Computed Mutations in a Minibinder Against the Outer-Membrane Lipoprotein LolB

The target is LolB, an outer-membrane lipoprotein from Gammaproteobacteria.

Target sequence: MSEWRLHQKLLSAFSCYQAHGAFAYFSNQKKIYARFNWKQISSDRCQLILTNPLGKTEINLDIQSGSAKLIDNHGKCYTEKDAEMIIQKLSGISIPLINLRQWMLGLPGDATNFDLDSNGYLHALNYNYNGQCWTVIYKSYYDDIDPALPSNLELYQCDIQIKLRIDKWNL

Starting binder sequence: DLSDLSWSELFNKLFGFMSGNYKGLDFSEYSKEEKKNFKDHLKDFLYDEYFGLSEEDKEQYKRTIKEIDEFEKENQ

The structures and binding effects described here are all computational predictions, not measurements.

The first candidate carried L5Q/E34K/D44Q. In the starting binder, L5 lay in the loop before helix 1 and only brushed the target's Y78. E34, on helix 2, lay against the target's L54 and K56 and formed a salt bridge with K56. D44, further along helix 2, made salt bridges with the target's R35 and R165, though it also sat near the like-charged D167. The calculation disfavored this candidate, so the starting binder remained the current lead. In the new model Q5 had no lasting contact, K34 kept L54 but lost the salt bridge, and Q44 hydrogen-bonded to R35 and D167. One likely problem is that K34 brought a positive charge toward the positive K56, but the three mutations were not separated, so none can be blamed alone.

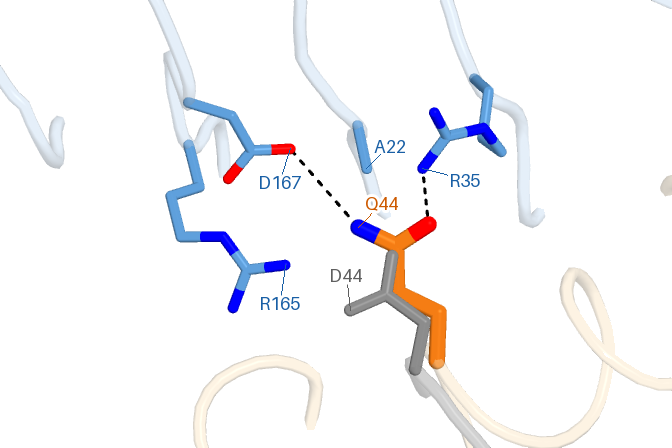
Close-up of D44Q, with the old side chain in gray, the new one in orange and the target's A22, R35, R165 and D167 in blue. These views use one predicted model apiece and draw its polar contacts as dashes; a bond that most other predictions lack is treated as absent in the text.

Next came Y50F, a single mutation in the loop between helices 2 and 3. Y50 rested against the target's N152, E154, K163, L164 and R165. Its side chain hydrogen-bonded to the backbone of L153 and L164, while its own backbone hydrogen-bonded to K163. Without the hydroxyl, the candidate underperformed the current lead in silico, and Y50 was retained. F50 kept the backbone bond to K163 and still lay against K163, L164 and R165. It also reached A22 and F23, but it lost both side-chain hydrogen bonds and its contact with N152 and E154. Since phenylalanine differs from tyrosine only by the hydroxyl, the lost hydrogen bonds are the likeliest reason.

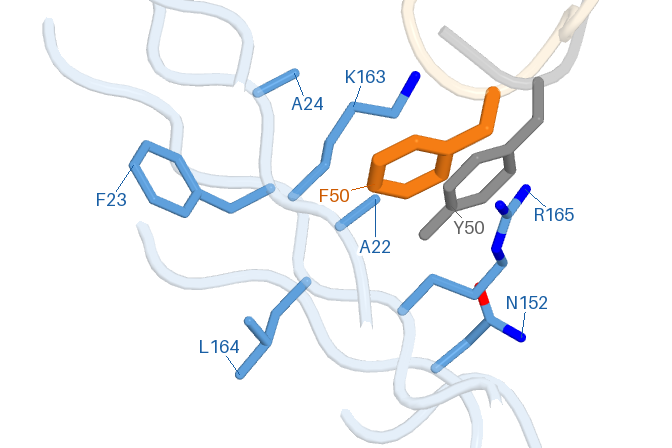
Close-up of Y50F, the old binder laid onto the new pose, with the target's A22, F23, A24, N152, K163, L164 and R165.

H41L changed a helix 2 residue whose ring lay against the target's P53, in a loop. By the score, this candidate was far inferior to the current lead, which therefore kept H41. L41 still touched P53 and added contact with R35, so the direct contacts do not explain the size of the drop. Nearby, however, N37 lost its hydrogen bond to the backbone of L54 and its packing there. The leucine may have suited this spot less well than a flat aromatic ring that can also form polar contacts.

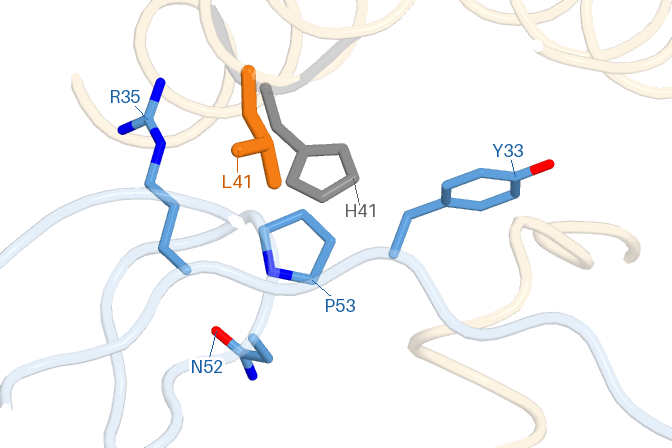
Close-up of H41L, with the target's Y33, R35, N52 and P53.

F11L altered helix 1, where F11 packed against the target's K30 and I32. The score put this candidate level with the current lead, and the mutation was not carried forward. L11 turned instead to K89 and L90 on a target helix. Both side chains are greasy and found greasy or aliphatic surface to cover, which probably explains why little changed.

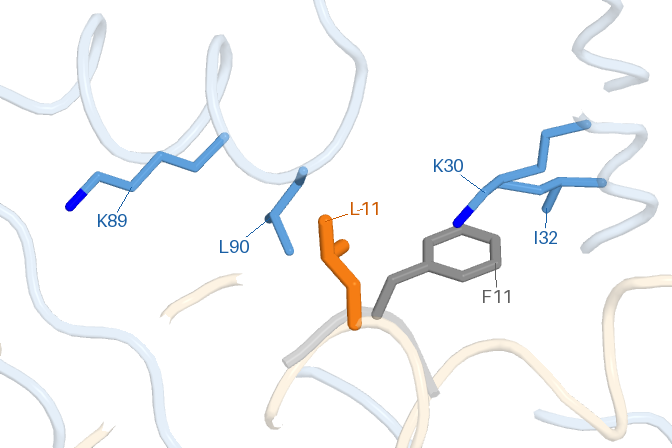
Close-up of F11L, with the target's K30, I32, K89 and L90.

The following candidate combined H41F/D44V/Y61W. H41 still lay against P53, D44 still bridged R35 and R165, and Y61, on helix 3, only grazed the target's Y33. The combination outperformed the current lead in silico and replaced it, so all three mutations were carried forward. F41 now covered Y33, A34, R35 and P53, and W61 packed against Y33. V44 made only slight contact with A22 and R165, giving up both salt bridges. The larger aromatic surface at 41 and 61 probably outweighed that loss of charge pairing, although the trio does not show how much each mutation contributed.

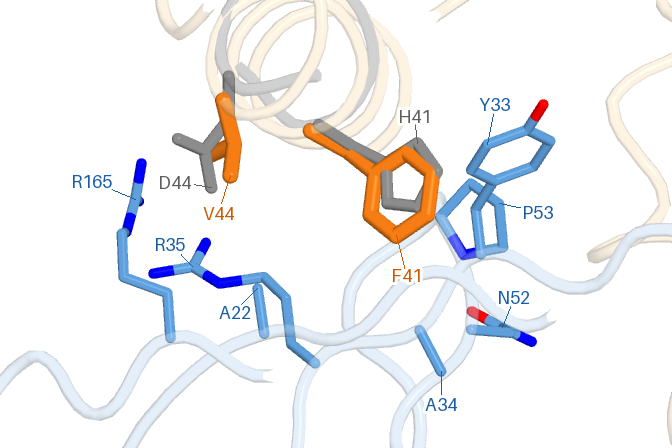
Close-up of H41F and D44V, with the target's A22, Y33, A34, R35, N52, P53 and R165.

Against this new lead, a candidate was built with L2F/L10R/F41Q. L2, in the loop at the start of the chain, touched Y78; L10, on helix 1, had no steady contact with the target; and F41 covered Y33, A34, R35 and P53. The candidate was inferior by the score, and the current lead stood. F2 merely skimmed Y78, and R10 remained without a target contact. Q41 hydrogen-bonded to R35 and stayed against R35 and P53, but left Y33 and A34. Exchanging an aromatic ring for a polar chain probably cost greasy contact, though the other two mutations may have contributed.

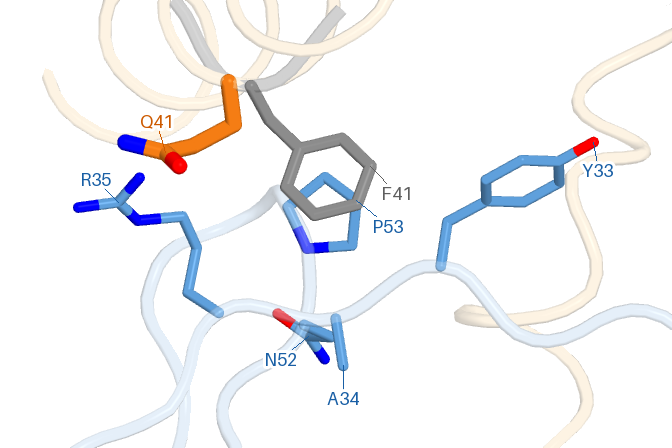
Close-up of F41Q, with the target's Y33, A34, R35, N52 and P53.

S31T was a small change in the loop between helices 1 and 2, at a residue with no steady target contact. It made no real difference to the score, and the current lead was kept. T31 did not reach the target either. Adding one methyl group away from the interface would be expected to matter little.

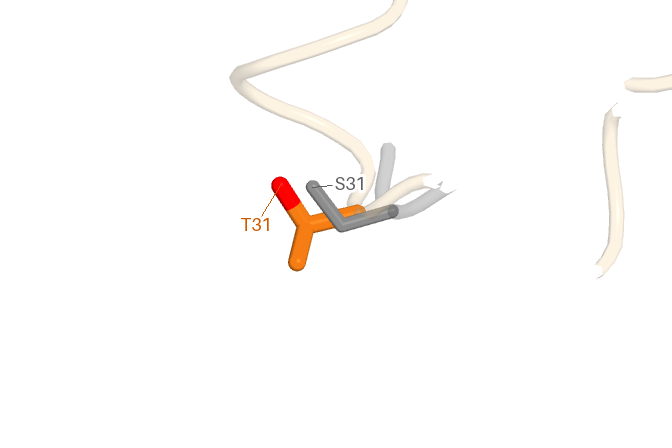
Close-up of S31T, where no target residue is close enough to be drawn.

D1E lengthened the acidic side chain at the very start of the binder, again at a position without steady target contact. The calculation neither favored nor disfavored it, so D1 stayed. E1 made no lasting contact of its own. Small shifts appeared elsewhere, including a hydrogen bond from the binder's K13 to the target's H74, but the score did not move with them. The charge was unchanged and the residue lay off the interface, which fits the flat result.

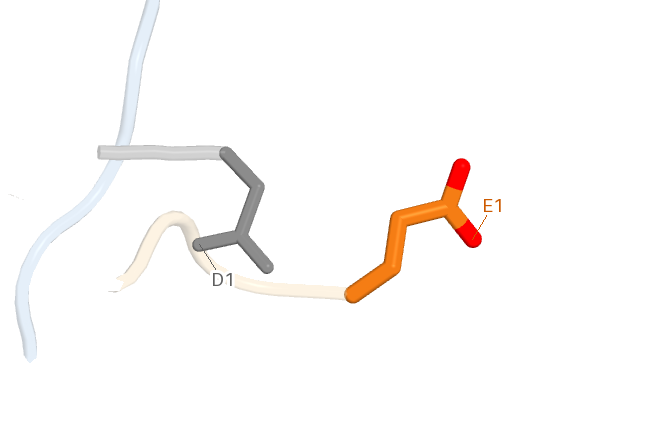
Close-up of D1E, the old binder laid onto the new pose, where no target residue is close enough to be drawn.

Y22W/F38M/F51T touched three places at once. Y22, in the loop after helix 1, lay on P53. F38, on helix 2, packed on P53 and L54 and shared a backbone hydrogen bond with P53. F51, beside Y50, covered A22, F23, A24 and R165. This candidate underperformed by a wide margin in silico, and none of its mutations was kept. W22 still met P53, and M38 kept its backbone bond and L54 but not its packing on P53. T51 had only a backbone hydrogen bond to K163, and the neighboring Y50 lost its hydrogen bond to the backbone of L153. The small, partly polar threonine could not replace the greasy cover of F51, which is a plausible main cause but not an isolated one.

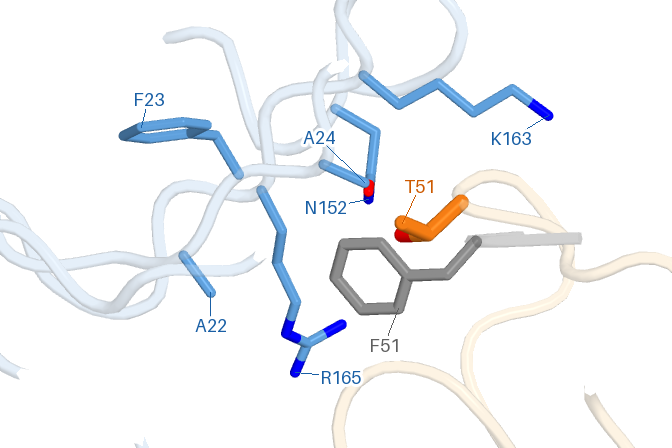
Close-up of F51T, with the target's A22, F23, A24, N152, K163 and R165.

Another candidate carried L2Y/F11H/F17M. In the current lead, L2 touched Y78, F11 packed on K30, I32 and L90, and F17, near the end of helix 1, lay on P53 and L54. The score was essentially unchanged, and the lead was not replaced. Y2 lightly touched K76, Y78 and K89, while M17 held on to P53 and L54. H11 stayed on L90 and hydrogen-bonded to its backbone, but gave up K30 and I32. The new polar contact may have offset the lost greasy one, and methionine appears to have been an adequate greasy stand-in at 17, at least in this company.

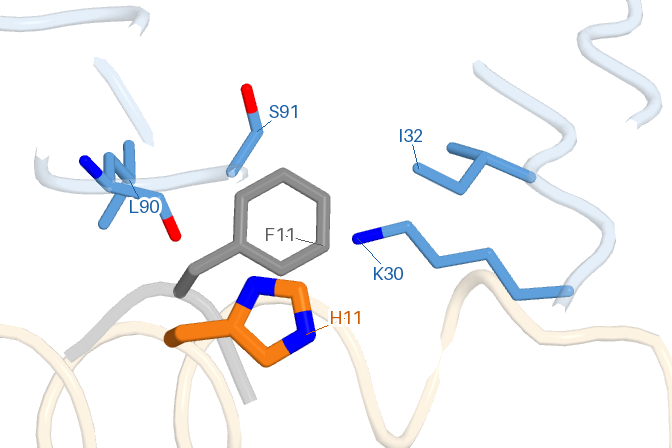
Close-up of F11H, with the target's K30, I32, L90 and S91.

F11Y/Y22T/F41S again combined helix 1, the loop after it and helix 2. F11 covered K30, I32 and L90; Y22 lay on P53; F41 covered Y33, A34, R35 and P53. The calculation strongly disfavored the result, leaving the current lead in place. Y11 hydrogen-bonded to K30 and packed on L90 and S91, T22 only grazed L54, and S41 hydrogen-bonded to R35 while touching P53 and L54. Two aromatic rings had been replaced by small polar side chains, a probable loss of greasy cover, but the share due to each position is unknown.

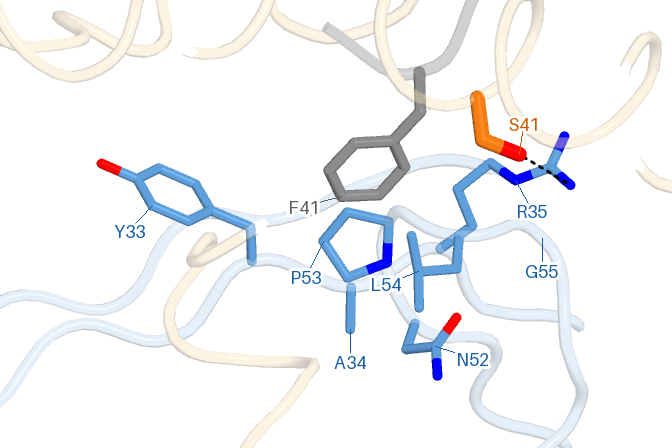
Close-up of F41S, with the target's Y33, A34, R35, N52, P53, L54 and G55.

F41L tested position 41 on its own, replacing the ring that covered Y33, A34, R35 and P53. By the score it was far inferior, so F41 remained. L41 kept R35 and P53 but lost Y33 and A34, and N37 again lost its hydrogen bond to the backbone of L54. Leucine is greasy too, so greasiness alone seems insufficient here; the broader, flat ring probably matters.

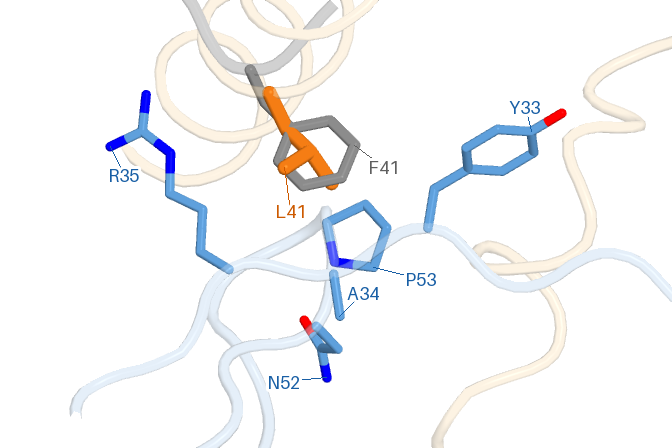
Close-up of F41L, with the target's Y33, A34, R35, N52 and P53.

G20A/F45V/L53R came next. G20, in the loop after helix 1, grazed Y33; F45, on helix 2, packed on A22, F23 and Y33; and L53, in the loop before helix 3, lay on Y33. The candidate fell far short of the current lead in silico and was set aside. The model gave no reliable placement for the binder, so its new contacts cannot be read. Shrinking F45 and putting a charge in place of greasy L53 both plausibly hurt, but the trial cannot separate them.

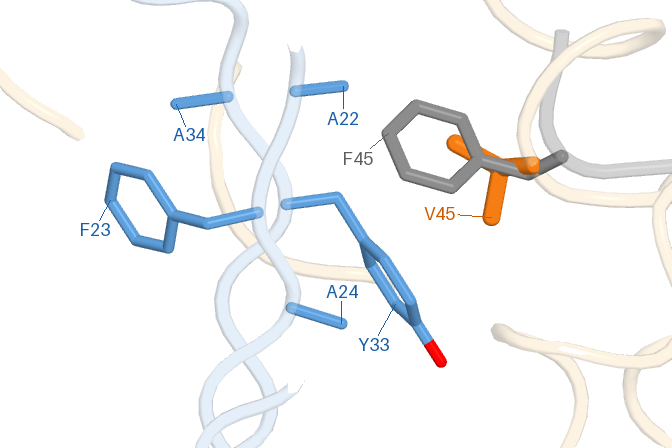
Close-up of F45V, with the target's A22, F23, A24, Y33 and A34.

K13Y placed an aromatic ring on helix 1 where the lysine had no steady target contact. The score showed no meaningful change, and K13 stayed. Y13 did find a partner, packing on H74 and hydrogen-bonding to it, while L2 lost Y78 and W7 lost I86. The new contact may simply have been balanced by those losses.

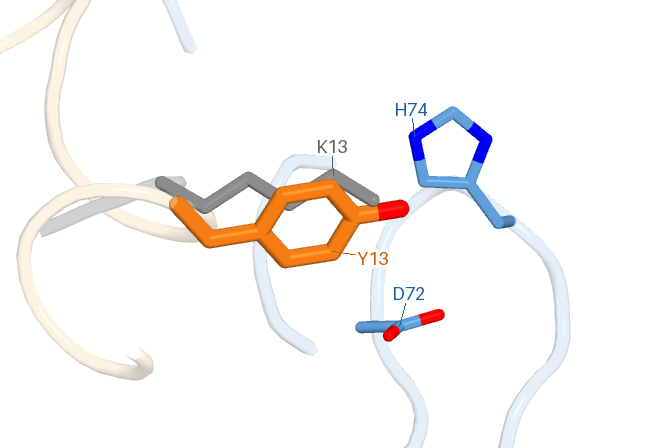
Close-up of K13Y, with the target's D72 and H74.

W7Q replaced a large aromatic residue on helix 1 that packed on Y78, I86, K89 and L90. The calculation favored this candidate over the current lead, and it became the new one. Q7 touched only G92, while F11 and F15 both gained contact with S91. The contacts do not readily explain the gain, since W7 had covered much more of the target.

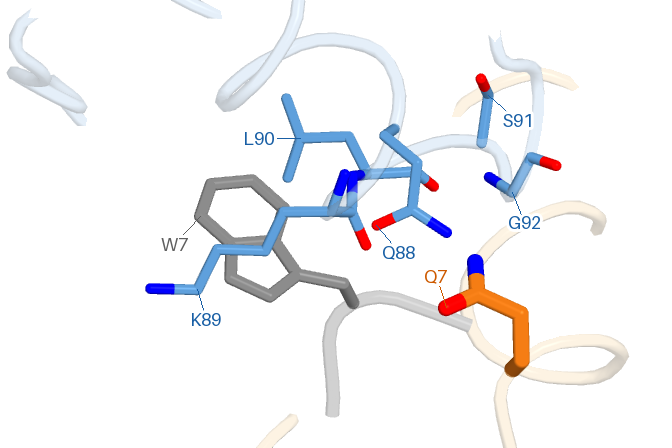
Close-up of W7Q, the old binder laid onto the new pose, with the target's Q88, K89, L90, S91 and G92.

The overall best design is therefore the starting binder with W7Q/H41F/D44V/Y61W, and by the score it is far superior to the start.

Final binder sequence: DLSDLSQSELFNKLFGFMSGNYKGLDFSEYSKEEKKNFKDFLKVFLYDEYFGLSEEDKEQWKRTIKEIDEFEKENQ

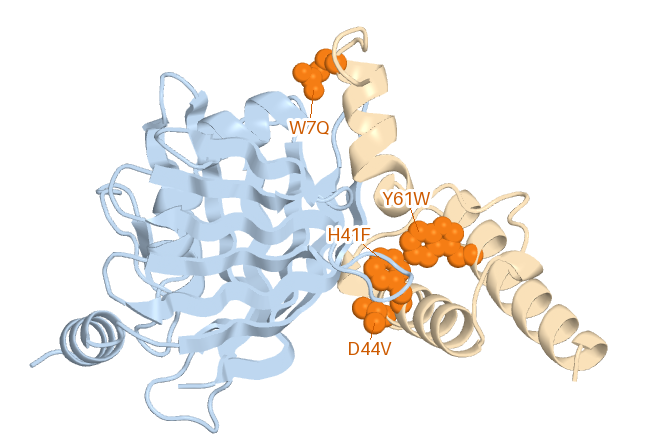
The whole final complex, with the target in pale blue, the binder in pale orange and the side chains that differ from the start as orange spheres.

For this target, the predictions favor a binder that lays aromatic side chains over the strand residues A22, F23 and Y33 and the P53–L54 loop. Position 41 gives the clearest lesson: it wants an aromatic ring, best as phenylalanine in the winning trio. Leucine alone was strongly disfavored against both histidine and phenylalanine, and glutamine and serine also fell short, though in mixed candidates. Position 50 wants tyrosine, whose hydroxyl appears to earn its place through hydrogen bonds to the target's backbone.

F45 and F51 cover A22 and F23 and are probably best kept large and aromatic, although their replacements were tested only alongside other mutations. W61 adds contact with Y33, also without separate proof. Position 11 is more forgiving, since leucine alone changed little. At position 7, glutamine is preferred to tryptophan, a reminder that more contact does not always mean a better prediction. Positions 1, 13 and 31 offered little to gain from the changes tried.

Charge deserves care. E34 pairs with K56, D48 with R165 and D57 with K31, so acidic side chains suit these spots, and a lysine facing K56 is best avoided, though it was tried only in a trio. Yet D44 gave up its salt bridges within a winning combination, so not every charge pair is essential. Above all, the predictions advise against trimming the aromatic surface at 41 or removing the hydroxyl at 50.